# Nanobody mutations against a phage head-tail adapter protein

The target is the phage head-tail adapter protein from Loktanella sp. 3ANDIMAR09.

Target sequence, possibly a single domain: MLSEEIAFYPLTGNTPDAARQKTTLRAVVRIGTGDNSSVTGGTSRGWGTRLSAGKGQAHVRRSGQVIPDFRKHDKVRLVDRVGQPFFEILTVHDGPSERIVLELGAT

Starting nanobody, numbered sequentially: QVQLVESGGGLVQPGGSLRLSCAASGSTVSFDLMGWYRQAPGEQRESVASMTSSGIALYADSVKGRFTISRDNAKNTVALQMNSLKPEDTAVYYCHALYDTEDGFWQYWGQGTQVTVSS

Predicted starting complex, target first:
Amino acid sequence: MLSEEIAFYPLTGNTPDAARQKTTLRAVVRIGTGDNSSVTGGTSRGWGTRLSAGKGQAHVRRSGQVIPDFRKHDKVRLVDRVGQPFFEILTVHDGPSERIVLELGAT
Amino acid sequence: QVQLVESGGGLVQPGGSLRLSCAASGSTVSFDLMGWYRQAPGEQRESVASMTSSGIALYADSVKGRFTISRDNAKNTVALQMNSLKPEDTAVYYCHALYDTEDGFWQYWGQGTQVTVSS
């Protein structure tokens, strides 16, 4: 998957967060069609074997760009896709790897 | 207060054409993006076509070559010319507009117009 531009919108509640600046960055984004009700059983597995509970994932490389402070309930906009759809950040996985993973849900 | 009003929906036979129009009122500036989404019963809402204020148009693969989006930035209007209509195009079509500013973003949706493609 090639990376694409996303716009990041920091929010407090449903309004812009004055303490954090919106910005753009590069991410590899996968949007699934899988509303996987089959994953509702509370089972947790690797990302490759269980579709995420949300709508998709964004993989953000740390090197080569400034990483904003991602938080749950912030939004991203997929600016290179038709309709430039918005997605909500459901979970931020910020571990030791070179990439940050954002779990995305439909808005 | 911004309001989007769609028009041009209706019943049409397969292979026919319709032109949807959407006018925005209550805005003094051009939107950064205007476009069309659709939703059929039991389906997820999907983006059909969008156009930036600079004129960049994108289309869903399912409508490419059959639908054409156009905008008039001065009038804050967007239109969707839908040709070679198929039963699968049956849906409620929603006008969408986005205004992106330094302080955030605003999205606006119309109430929708029904398009039915049936013999």

All structures and effects described here are computed predictions, and none has been confirmed by experiment.

## Mutant 1

The starting nanobody, our initial reference, receives S50->L, L98->E and G104->E. S50 in CDR2 hydrogen-bonds to the backbone of target G83. In CDR3, L98 rests against target R77 and F86, while G104 grazes target P16 and K22.

The calculation strongly disfavors the combination and finds no reliable binding mode. Losing the serine hydroxyl or putting a charge beside F86 could each be costly, but the mutations cannot be separated here.

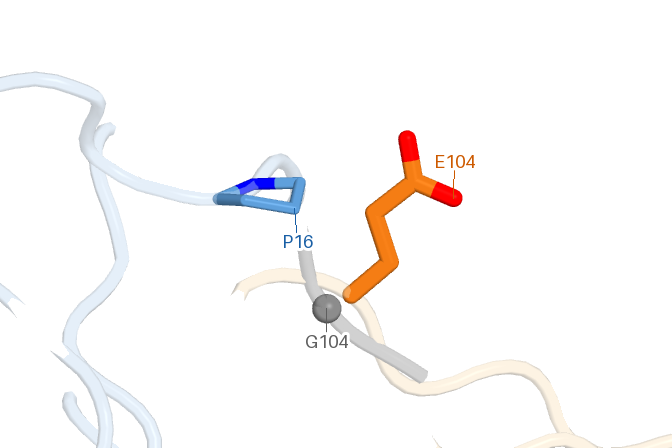
G104->E near target P16, with the old side chain in gray, the new one in orange and target residues in blue. The close-ups each come from a single predicted structure, whose polar contacts are dashed; the text counts only contacts that most of the models share.

## Mutant 2

S50->T adds a methyl group to the residue that bonds to target G83. F105->W enlarges a CDR3 ring lying against target Y9 and F86.

This mutant comes out far behind in the prediction, without a dependable pose. Both mutations keep the original chemical character while adding bulk, so crowding at either site is plausible.

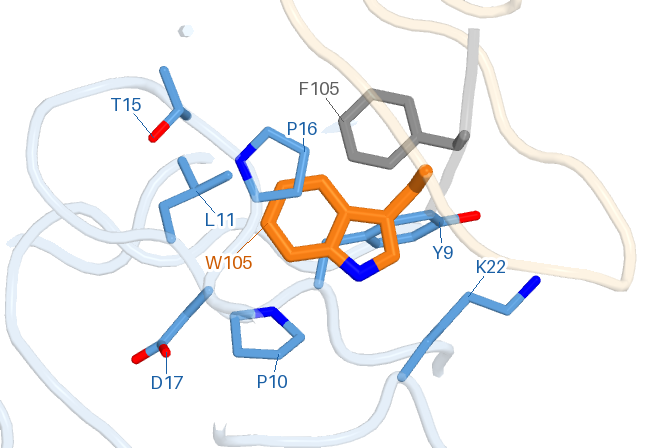
F105->W with target Y9, P16 and K22.

## Mutant 3

T52->N changes a CDR2 residue that only brushes target Q84.

The calculation is essentially indifferent, and the reference keeps threonine. N52 finds no consistent partner. The hydrogen bonds from framework Q44 to target K55 and from framework S47 to the target V82 backbone also disappear, which suggests that neither is essential.

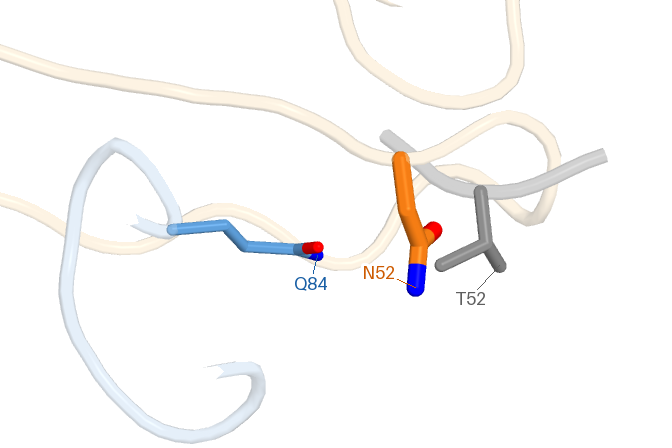
T52->N beside target Q84.

## Mutant 4

L98->I moves the branch point of the CDR3 side chain resting on target R77 and F86.

The mutation is computed to be favorable and enters the reference. Isoleucine touches the same residues, so the contacts do not explain the gain. Its branching next to the backbone may fit the surface better or steady the base of the loop.

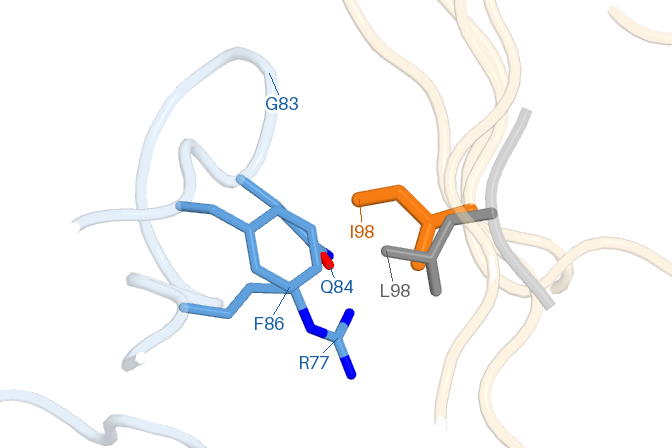
L98->I among target R77, G83, Q84 and F86.

## Mutant 5

L58->R, Y59->M and D100->F come together. In CDR2, L58 lies against target R81 and V82, and Y59 skims V82. D100 in CDR3 forms salt bridges with target K22 and R77, and both hydrogen-bonds to and leans on target Y9.

By the model, this mutant is much less likely to bind, and its placement is uncertain. Phenylalanine cannot form the salt bridges, and R58 would bring positive charge toward target R81. Either could contribute.

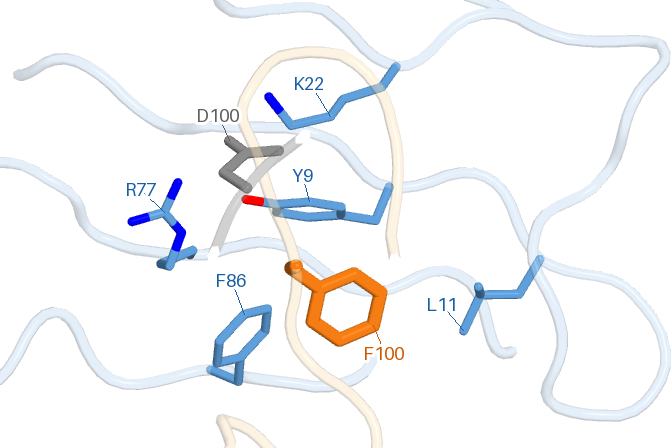
D100->F with target Y9, K22, R77 and F86.

## Mutant 6

L33->V shortens a CDR1 side chain touching target G83 and Q84. L58->A trims the one against target R81 and V82, and S50->Q lengthens the hydrogen-bonding partner of G83.

The set is computed to be very unfavorable, and no convincing complex emerges. All three act on the same target loop, probably removing nonpolar cover while pushing a polar group too far forward.

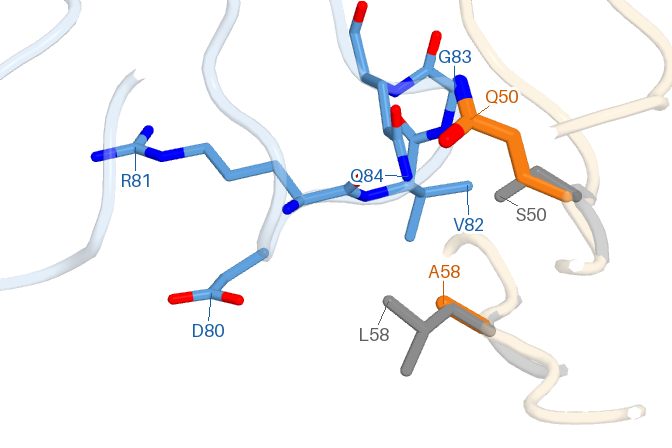
L58->A and S50->Q along target residues D80 to Q84.

## Mutant 7

G104->Q adds a side chain where CDR3 grazes target P16 and K22. F105->P replaces the aromatic ring against target Y9 and F86.

The pair comes out ahead in the prediction and joins I98 in the reference. Q104 now rests on P16, and P105 keeps contact with Y9 and F86. Proline can sit well against aromatic faces and may stiffen the loop, although the gain could belong to either mutation.

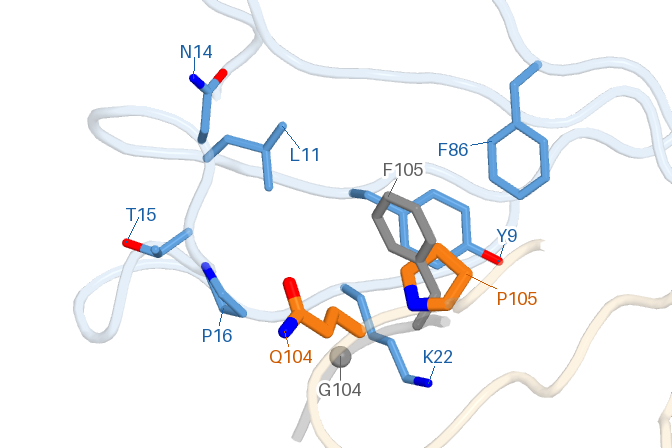
F105->P and G104->Q near target Y9, P16, K22 and F86.

## Mutant 8

D100->F, alone this time, removes the carboxylate that engages target Y9, K22 and R77.

The calculation heavily disfavors it and cannot settle on a pose. This mutation would therefore probably have been enough to undo mutant 5. Despite the neighboring tyrosine, a hydrophobic ring seems a poor substitute for an acid between two positive side chains.

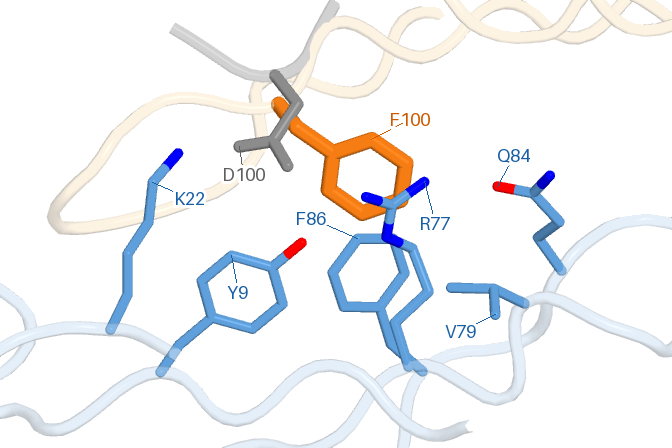
D100->F among target Y9, K22 and R77.

## Mutant 9

S50->D puts an acid in place of the hydroxyl bonded to target G83. L58->Q makes the contact with target R81 and V82 polar.

The result falls far behind the reference in the prediction, with no trustworthy pose. Charged aspartate cannot donate a hydrogen bond as serine can, and glutamine is a less natural partner for valine. Their separate costs are unknown.

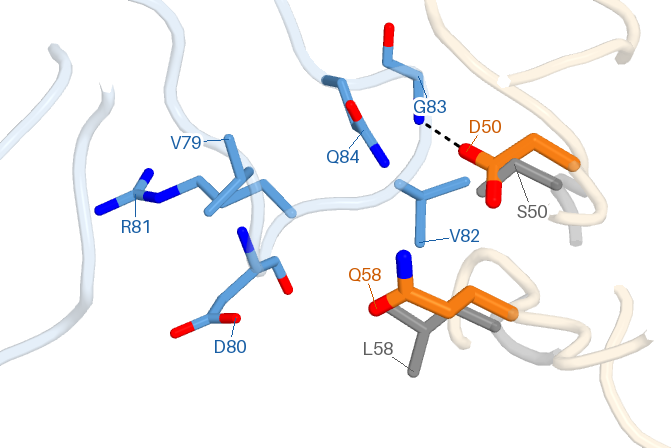
S50->D and L58->Q beside target R81, V82 and G83.

## Mutant 10

S50->T is now made by itself, keeping a hydroxyl at the position facing the target G83 backbone.

The mutant is far less likely to bind, by the model, and has no well-defined pose. Since a single added methyl is enough, the site probably demands serine's small size or exact geometry. It also means mutant 2 says little about tryptophan at 105.

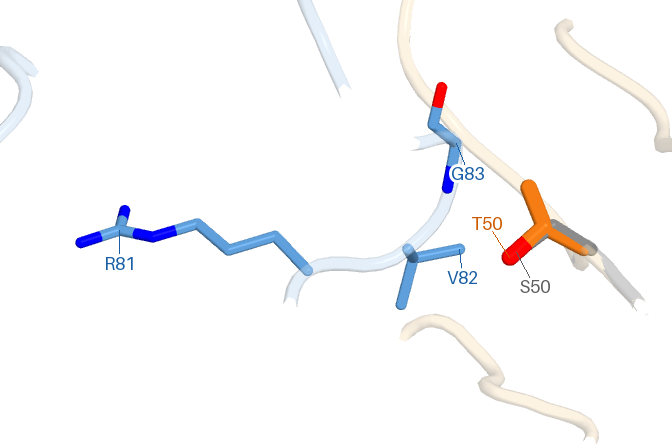
S50->T next to target R81, V82 and G83.

## Mutant 11

H96->S, I98->W and D100->I all fall in CDR3. H96 makes glancing contact with target G83, I98 sits on target F86, and D100 engages target Y9, K22 and R77.

Together they are computed to be highly unfavorable, leaving the binding mode unresolved. Losing the acid is a likely cause, as in mutant 8, so S96 and the bulky W98 cannot be judged individually.

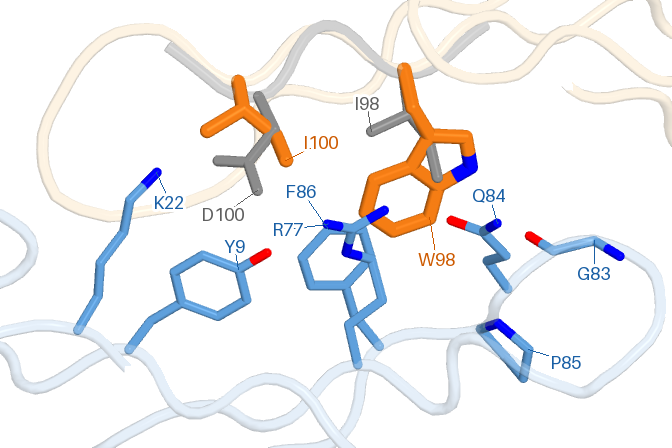
D100->I and I98->W with target Y9, K22, R77 and F86.

## Mutant 12

L33->F enlarges the CDR1 residue against target G83 and Q84, while S50->D replaces the hydroxyl bonded to G83.

The calculation disfavors this pair by a wide margin and offers no reliable complex. D50 is shared with mutant 9 and makes a natural suspect, though F33 may add to the cost.

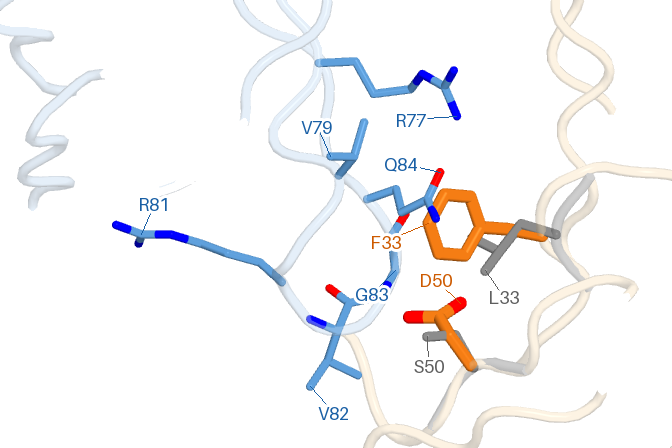
L33->F and S50->D around target V82, G83 and Q84.

## Mutant 13

L33->F, at the contact with target G83 and Q84, is now paired with P105->A, which opens the ring lying on target Y9 and F86.

This mutant comes out far behind in the prediction, although it retains a defined pose. F33 touches Q84 but loses G83, and A105 still reaches Y9 and F86. The phenyl ring may sit poorly against the target loop, or alanine may offer too little surface and rigidity.

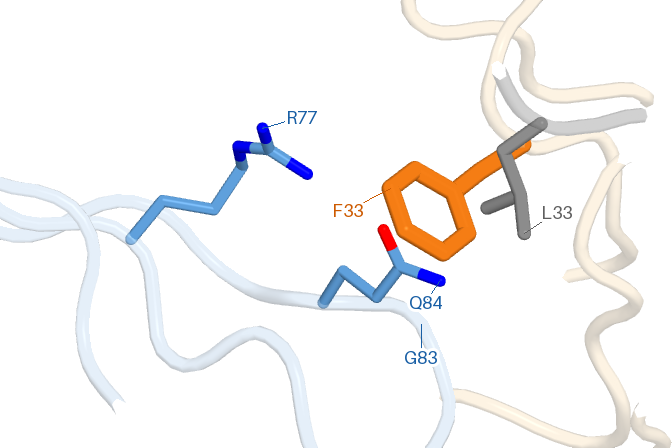
L33->F near target R77, G83 and Q84.

## Mutant 14

P105->L places a branched, flexible side chain at the contact with target Y9 and F86.

The mutation is computed to be strongly unfavorable, and the model no longer places the nanobody reliably. Hydrophobicity alone seems insufficient here. Phenylalanine and proline both support a pose, so the target's aromatic pair may prefer a ring.

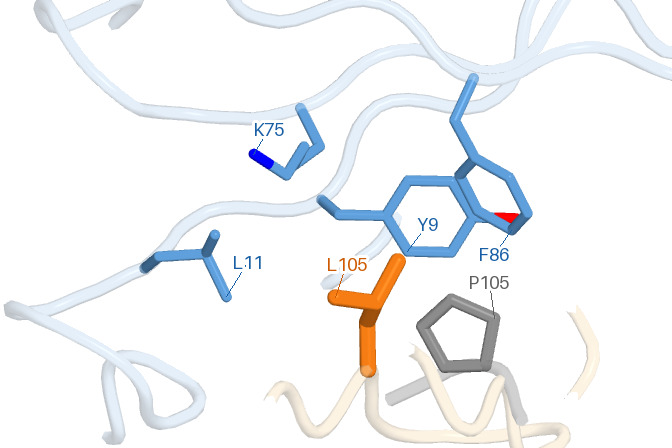
P105->L with target Y9, L11, K75 and F86.

## Mutant 15

S50->Y replaces the small partner of target G83. D103->Y changes a CDR3 residue in marginal contact with target P16 and K22.

By the model, binding becomes much less likely, with no credible pose. A site that rejects threonine probably has no room for tyrosine, which leaves the effect at 103 unknown.

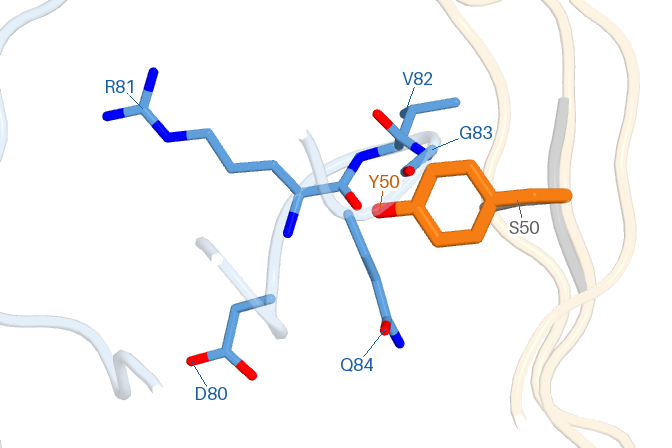
S50->Y beside target residues D80 to Q84.

## Mutant 16

S54->K changes a CDR2 residue with no consistent target contact. Q104->G removes the side chain resting on target P16, and P105->Y returns an aromatic ring to the site against target Y9 and F86.

The calculation favors the combination, and all three mutations enter the reference. The G104 backbone hydrogen-bonds to target K22, Y105 lies against Y9 and F86, and the nanobody's D103 now rests on P16. D100 no longer leans on Y9 but keeps its polar contacts. K54 still has no steady partner, so a reseated CDR3 is the likelier explanation, though no mutation is isolated.

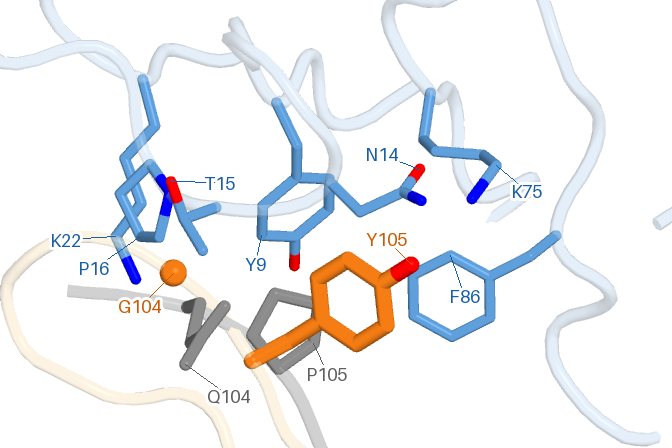
P105->Y and Q104->G with target Y9, P16, K22 and F86.

## Mutant 17

E102->D shortens a CDR3 acid that only brushes target K22.

The prediction is about level, and the reference keeps glutamate. D102 has the same charge and the same slight contact, so side-chain length appears to matter little here.

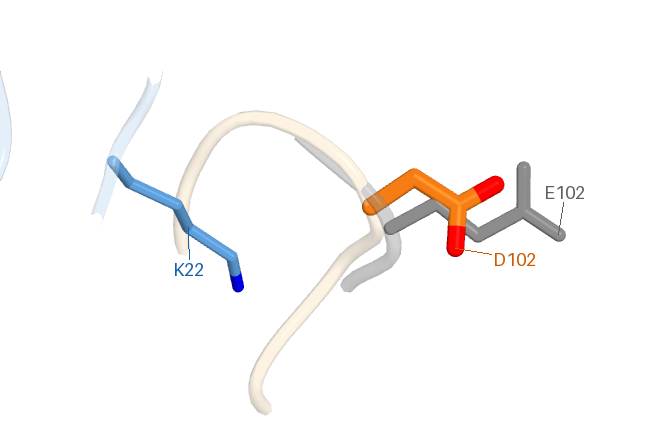
E102->D near target K22.

## What this target wants

The best design is mutant 16, which differs from the start by S54->K, L98->I and F105->Y. It comes out far ahead of the start in the prediction, with a confidently modelled interface.

Final nanobody: QVQLVESGGGLVQPGGSLRLSCAASGSTVSFDLMGWYRQAPGEQRESVASMTSKGIALYADSVKGRFTISRDNAKNTVALQMNSLKPEDTAVYYCHAIYDTEDGYWQYWGQGTQVTVSS

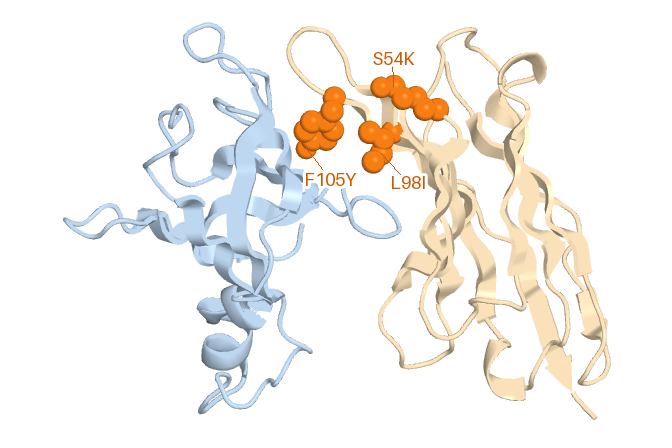
The final complex, with the target in pale blue, the nanobody in pale orange and side chains that differ from the start as orange spheres.

The predictions favor a close fit around the target loop from R81 to Q84. The nanobody's Y37, S47 and S50 hydrogen-bond to its backbone, while L33 and L58 cover it. Serine is the choice at 50, where every mutant with a replacement falls far behind, including threonine alone. Keeping both leucines is prudent, though neither is tested separately.

In CDR3, the predictions favor aspartate at 100 to meet target K22, R77 and Y9, and isoleucine over leucine at 98 against target R77 and F86. They favor a ring at 105 against target Y9 and F86, with tyrosine next to G104 in the best combination. The backbones of the nanobody's T101 and G104 also hold target K22, while its D103 and Q107 rest on target P16 and F86, respectively.

The changes to avoid, by the model, are added bulk at 50, a hydrophobic residue at 100 and leucine at 105. Conservative swaps at the peripheral positions 52 and 102 make little predicted difference.